# Nanobody substitutions against a Cro/C1-type HTH protein

The target is a Cro/C1-type HTH DNA-binding domain-containing protein from Bacillota.

Target sequence: MVNTRKIRARIVELGLTYEMISGEMKIAKPTISQKINNVRPMRLDEAQKLVQILQIDKKEYAEYFFV

Starting nanobody, numbered sequentially along the chain: EVQLVESGGGLVQPGGSLRLSCAASGFTIGDYAMYWVRQAPGKGLEWVATILAKSGNIYYVDSVKGRFTISRDNAKKSLYLQMNSLRAEDTAVYYCARRIDGSRKLYIDDPEGAYRGQGTLVTVSS

Here is the predicted structure of the unmutated complex.
Amino acid sequence: MVNTRKIRARIVELGLTYEMISGEMKIAKPTISQKINNVRPMRLDEAQKLVQILQIDKKEYAEYFFV
Amino acid sequence: EVQLVESGGGLVQPGGSLRLSCAASGFTIGDYAMYWVRQAPGKGLEWVATILAKSGNIYYVDSVKGRFTISRDNAKKSLYLQMNSLRAEDTAVYYCARRIDGSRKLYIDDPEGAYRGQGTLVTVSS
């Protein structure tokens, strides 16, 4: 399970959008939304890509991904 | 008041170049992520390019990589899109955009989430 609210807030804070994340992860926009909103599970490899895109420090991973 | 005014569109041959400009007023352009989006006839909005605040990191949709260059001139309060090697598929109305303060919208095509100008028409035709 991922922290939908923190992830969305970080995306907005950085000026990113689902279009940009979709392109970086090579995952369709609706699927990105579903994974961030816990409608579809996010795989570990996908979470690793997302932390790089969102520039999340390792010490903060639990706040974003272990809710 | 935030205002964005696009210009520089026109008719151009395939393989040609155009430089679009976006004059920004009511805010400091370097403090915000800025976007170019476009709308082809009869189609929805498509994100084209982004330049982020502060870092200045730049992103493009795959179909324009290597052909388009986004840039910003803070002194002139302007955003630019240099378009080279234009193709018929690039025909569209081009808009510059900035996120509305406090918006939590995650898609650039959401009309309630971003300021946009009236657009400038680019037509690529033989």

Every structure and binding change here comes from a computer's prediction of how well the two proteins meet, rather than from a measurement.

## 1. What does L52→E do in CDR2?

The nanobody's L52 rests against G15 and L16 in a target loop. The mutant scores far below the start, which remains the working design. No reliable binding arrangement emerges, possibly because glutamate brings a charge to a snug, nonpolar contact.

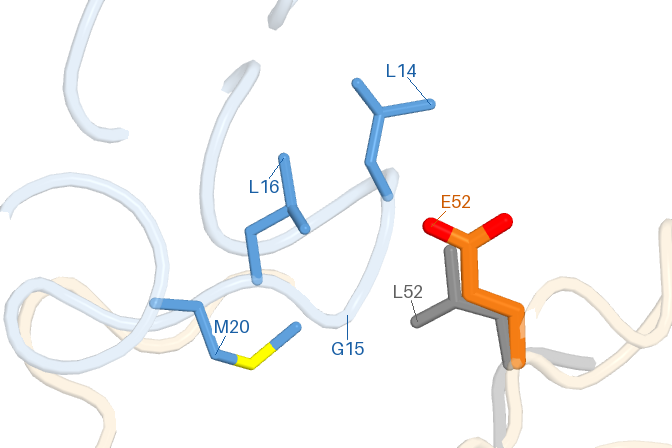
L52→E laid onto the earlier design's pose, with the old side chain in gray, the new one in orange and target residues L14, G15, L16 and M20 in blue. Here and below, any dashes link polar atoms that lie close in one sampled model; the text counts only contacts that most of the models share.

## 2. How does K105→S fare in CDR3?

The binder's K105 only grazes target V12. Serine is predicted to strengthen binding, so K105→S joins the working design.

Serine also just grazes V12, while binder Y35, Y59 and Y107 lose their packing on target T17, M20 and E19, respectively. These contacts do not explain the gain.

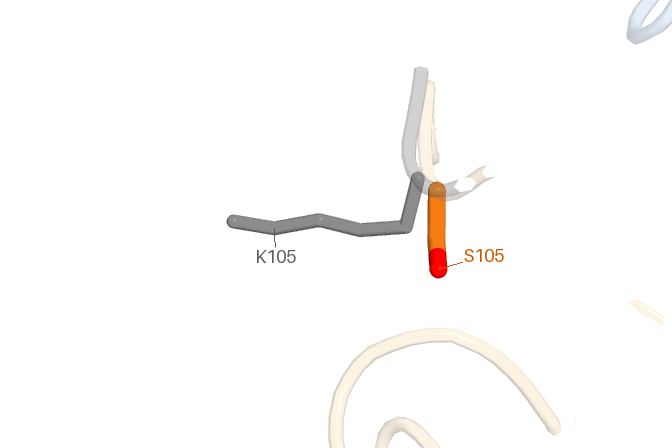
K105→S, with no target residue close enough to draw.

## 3. What happens with I108→R?

In CDR3, I108 lies against target E19 and makes a backbone hydrogen bond to it. Arginine is expected to hurt badly, and isoleucine stays.

The mutant cannot be placed on the target with confidence. An opposite charge nearby does not guarantee a salt bridge, and the long arginine may simply fit poorly here.

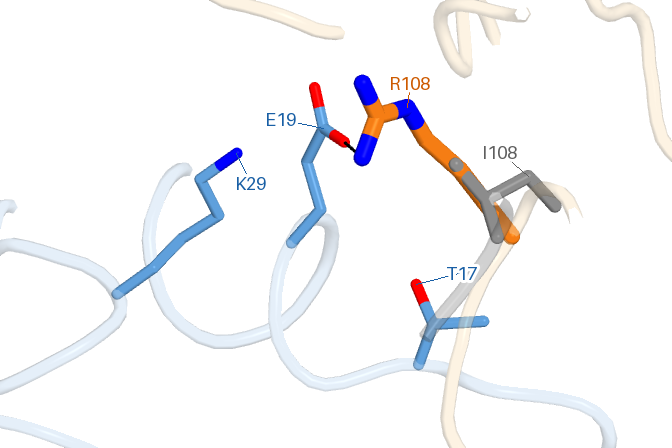
I108→R beside target T17, E19 and K29.

## 4. What is the effect of Y107→D?

Next door in CDR3, Y107 sits against Y18 and K29 of the target. This mutant scores far below the working design and is set aside.

Again, no dependable pose appears. Aspartate could in principle attract the lysine, but it probably cannot replace the broad packing surface of an aromatic ring.

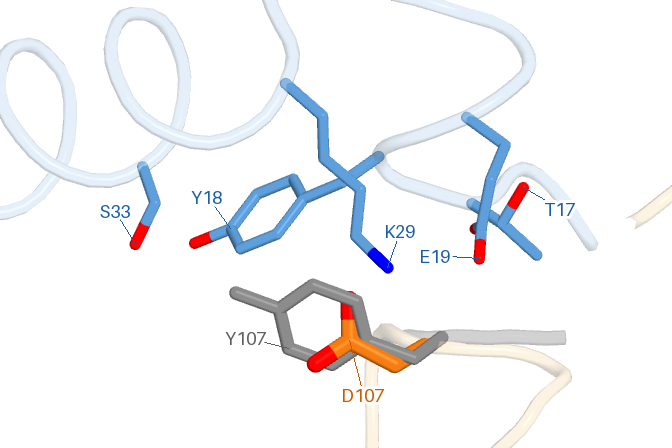
Y107→D with target T17, Y18, E19, K29 and S33.

## 5. Does A114→F make a difference?

Near the end of CDR3, A114 has no consistent contact with the target. The mutant scores above the working design, which now becomes K105→S/A114→F.

The new ring only brushes target T17. With so little direct contact, it may act by supporting the shape of CDR3, though that is an inference.

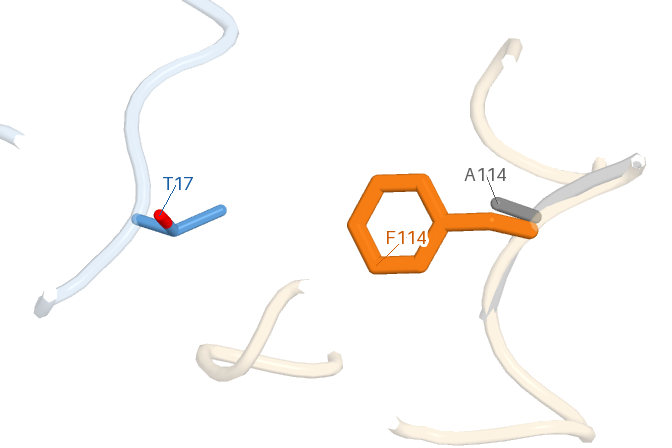
A114→F near target T17.

## 6. How does I108→H compare?

Binder I108 still holds target E19 through packing and a backbone hydrogen bond. Histidine is predicted to weaken binding and is not kept.

It lies against E19 but loses the hydrogen bond, and binder Y35 loses the packing on target M20 that it has in the working design. Taken with the arginine result, this suggests that a branched, nonpolar side chain positions the backbone better.

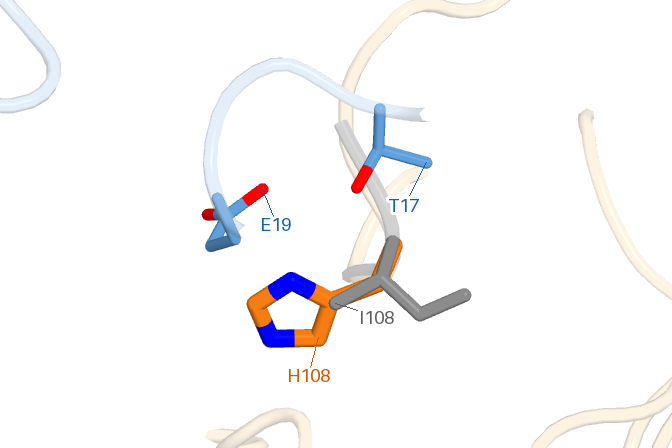
I108→H next to target T17 and E19.

## 7. What comes of S103→F?

In CDR3, S103 makes only glancing contact with target V12. The substitution is expected to hurt, so serine remains.

Phenylalanine's contact with V12 is just as faint, leaving the drop unexplained. Extra nonpolar bulk does not necessarily turn into extra interface.

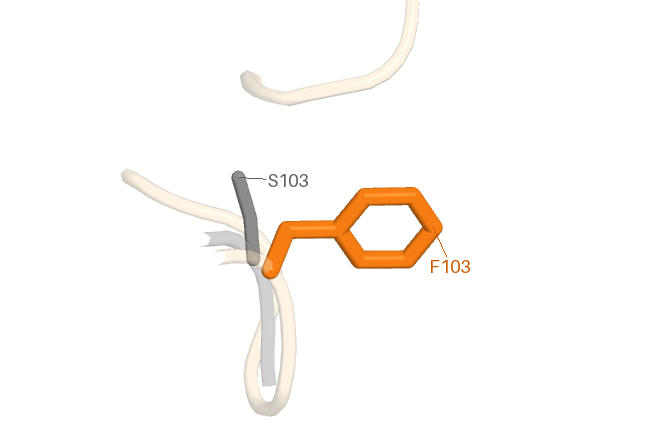
S103→F, with no target residue within drawing distance.

## 8. Where does Y107→S land?

The ring of binder Y107 leans on target Y18 and K29. With serine there, the mutant scores below the working design and is dropped.

Serine hydrogen-bonds to K29, but the ring's packing disappears, as does that of binder Y35 on target M20. An exposed hydrogen bond competes with water and probably repays little of the lost surface.

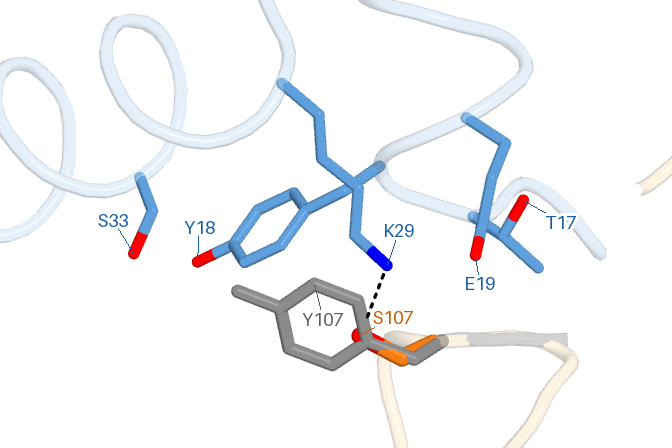
Y107→S among target T17, Y18, E19, K29 and S33.

## 9. What does N57→Y change?

In CDR2, N57 lightly touches target Q55. The mutant scores about level with the working design, which keeps asparagine. Tyrosine finds no lasting target contact, suggesting that this position contributes little with either residue.

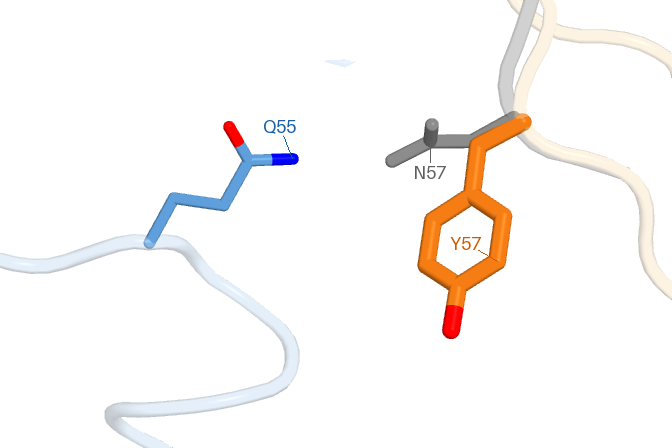
N57→Y near target Q55.

## 10. How does Y107→T turn out?

Here threonine replaces the binder tyrosine that lies against target Y18 and K29. It is predicted to weaken binding, and Y107 stays.

Threonine merely skims target T17, Y18, E19 and K29. Binder Y35 comes off target M20, and binder R99 loses its hydrogen bond to the backbone of target L16. Aspartate, serine and threonine all lack the ring's reach, their likely shared problem.

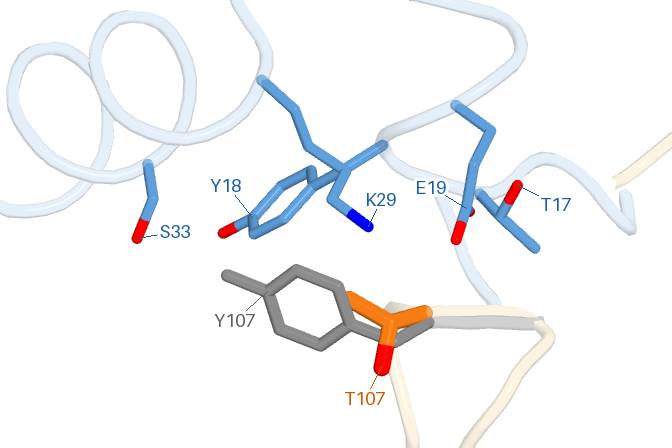
Y107→T alongside target T17, Y18, E19, K29 and S33.

## 11. What follows from L106→V?

In CDR3, L106 nestles against R8, I11 and Y18 on the target's helices, and its backbone hydrogen-bonds to that of Y18. Predicted binding is essentially unchanged, so the working design retains leucine.

Valine preserves all these interactions, which suggests that a smaller aliphatic side chain suffices. Binder Y35 loses its packing on target M20 here too, so that loss alone is a poor explanation for other mutants' declines.

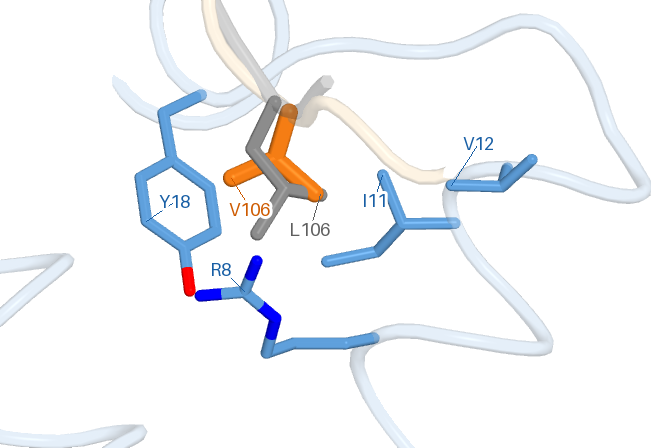
L106→V with target R8, I11, V12 and Y18.

## 12. Does R99→K shift predicted binding?

At the start of CDR3, R99 rests on target V12 and hydrogen-bonds to the backbone of target L16. Lysine is expected to hurt and is not carried forward.

It keeps the positive charge but only brushes V12, G15 and L16. Arginine's flat guanidinium group, with its longer reach and several hydrogen-bond donors, seems to supply something that charge alone cannot.

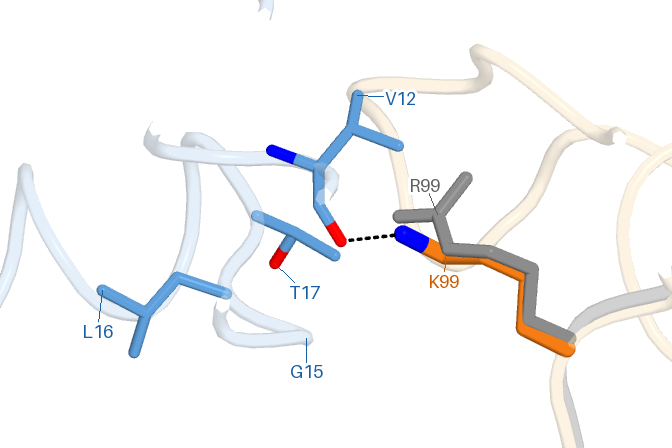
R99→K beside target V12, G15, L16 and T17.

## 13. What is the result of F114→I?

The binder's F114 has just a light touch on target T17. Isoleucine scores far below it, so phenylalanine stays.

I114 has no stable target contact, and the interface shifts elsewhere. Binder Y107 gains packing on target E19, while binder D109 gains a backbone hydrogen bond to E19 and a salt bridge with target K29. Meanwhile, binder Y35 and R99 lose their packing on target M20 and V12, respectively. New contacts need not mean a better design: the aromatic ring may organize CDR3 in a way that neither alanine nor isoleucine does.

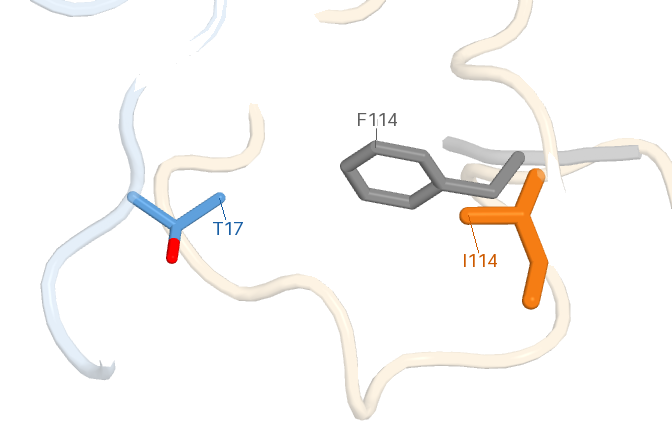
F114→I near target T17.

## 14. How much does D101→E matter?

D101 sits in CDR3 without any regular target contact. The substitution is expected neither to help nor to hurt, and aspartate remains. Glutamate keeps the charge and likewise makes no persistent contact, which probably accounts for the tie.

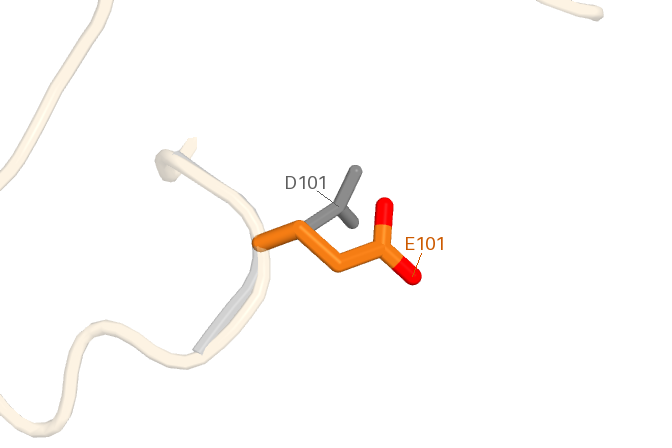
D101→E, with no target residue near enough to show.

## 15. What does Y35→R do in CDR1?

Binder Y35 hydrogen-bonds to the backbone of target G15 and lies against target M20. Arginine is predicted to weaken binding sharply and is discarded.

The hydrogen bond survives, but the M20 packing goes, and binder L52 slips off G15. A new salt bridge from binder K65 to target E24 and firmer contact between binder F114 and target T17 do not compensate. Tyrosine's shape and lack of charge probably matter beyond its hydrogen bond.

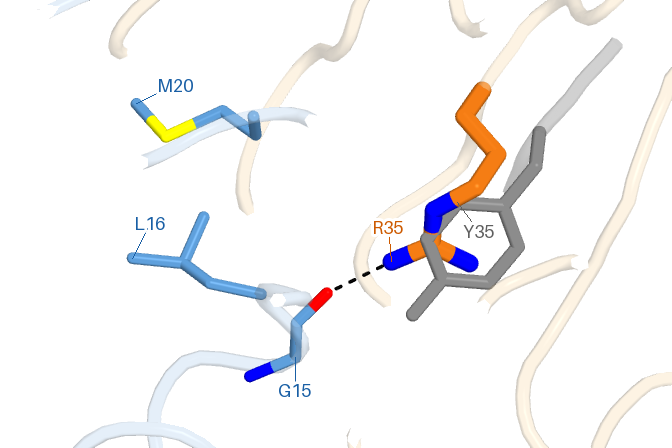
Y35→R with target G15, L16 and M20.

## 16. Where does T50→M rank?

In CDR2, T50 sits against target M20. The methionine mutant scores below the working design, so threonine is retained.

Methionine reaches both L16 and M20 of the target. Binder Y35 trades M20 for packing on target T17 and a hydrogen bond to its backbone, and binder W47 gains a hydrogen bond to the backbone of target E19. However, binder L52 and Y59 lose their hold on target G15 and L16, respectively. The longer side chain may be crowding its neighbors.

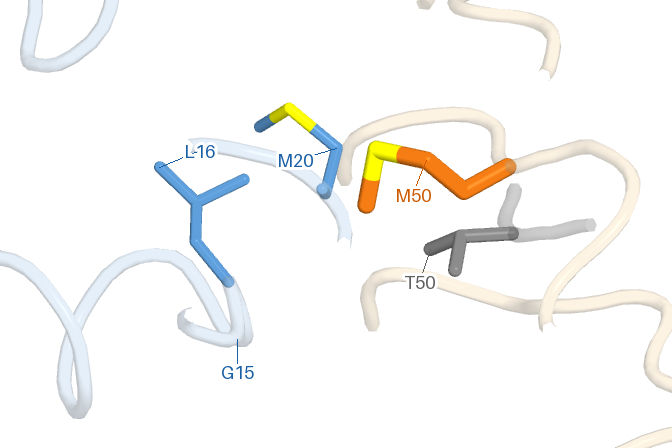
T50→M beside target G15, L16 and M20.

## 17. How does Y35→E play out?

Glutamate now replaces the binder tyrosine that bonds to the backbone of target G15 and rests on M20. It is expected to hurt severely, and Y35 stays.

Glutamate loses the hydrogen bond and only grazes target T17 and M20. As with arginine, binder L52 comes off G15, suggesting that the neutral ring helps seat this whole patch.

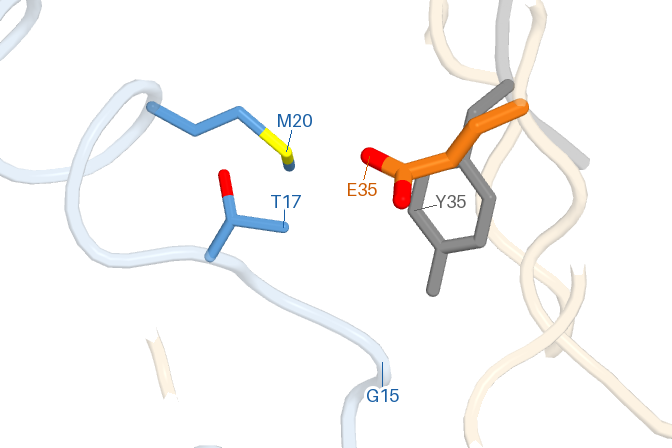
Y35→E near target G15, T17 and M20.

## 18. What happens with L106→F?

Binder L106 fits against target R8, I11 and Y18, pairing backbone to backbone with Y18. The mutant scores far below the working design and is not adopted.

Phenylalanine keeps those interactions and adds target V12, while binder Y35 loses target M20. The contacts alone do not explain so large a drop. Since valine is tolerated, the rigid ring may be too bulky for this site.

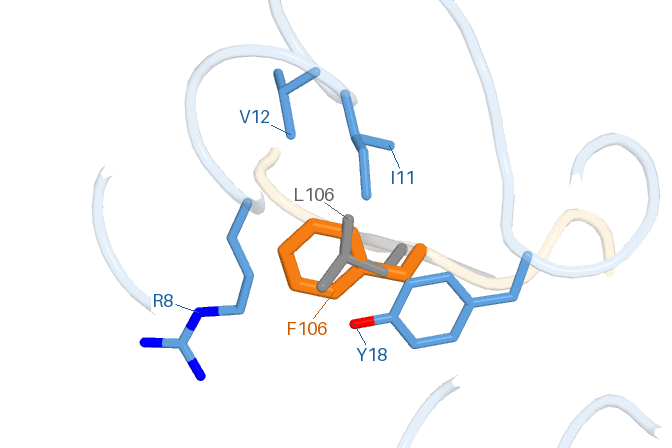
L106→F among target R8, I11, V12 and Y18.

## 19. What is the effect of L52→N?

Binder L52 covers G15 and L16 in the target loop. Asparagine is predicted to weaken binding, so leucine stays.

The new side chain exchanges that packing for a hydrogen bond to the backbone of target L14. Together with the glutamate result, this points to a preference for nonpolar contact here.

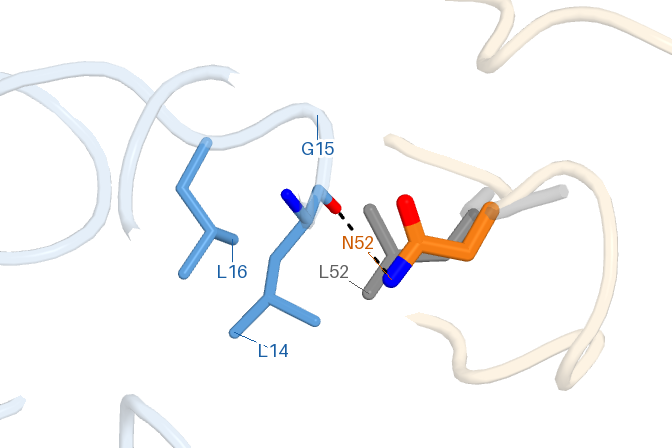
L52→N with target L14, G15 and L16.

## The overall best design

The best design carries K105→S/A114→F. It scores far above the start, and its interface is predicted with confidence.

Final sequence: EVQLVESGGGLVQPGGSLRLSCAASGFTIGDYAMYWVRQAPGKGLEWVATILAKSGNIYYVDSVKGRFTISRDNAKKSLYLQMNSLRAEDTAVYYCARRIDGSRSLYIDDPEGFYRGQGTLVTVSS

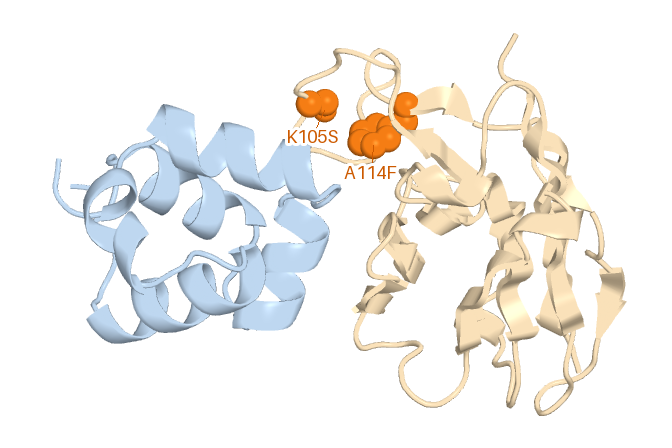
The whole final complex, with the target in pale blue, the binder in pale orange and the side chains that differ from the start as orange spheres.

## What this target wants from a binder

Around the target's G15–T17 loop and M20, the predictions favor close, mostly uncharged packing. On the binder, that means tyrosine at 35 for its ring and hydrogen bond, compact threonine at 50 and nonpolar leucine at 52. Charges at 35, polar residues at 52 and the longer methionine at 50 all score lower. Binder A33, W47 and Y59 also line this patch, and binder D62 forms a salt bridge with target K26, but no mutant tests them.

In CDR3, the predictions favor arginine at 99 to reach the backbone of target L16, and leucine or valine at 106 against target R8, I11 and Y18. They also favor tyrosine at 107 across target Y18 and K29, and isoleucine at 108 against target E19. At the margins, serine at 105 and phenylalanine at 114 are expected to help despite little direct contact, while the substitutions tried at 57 and 101 make no clear difference.

The predictions argue against phenylalanine at binder positions 103 and 106, and against giving up a well-fitted side chain for a lone hydrogen bond or a seemingly complementary charge.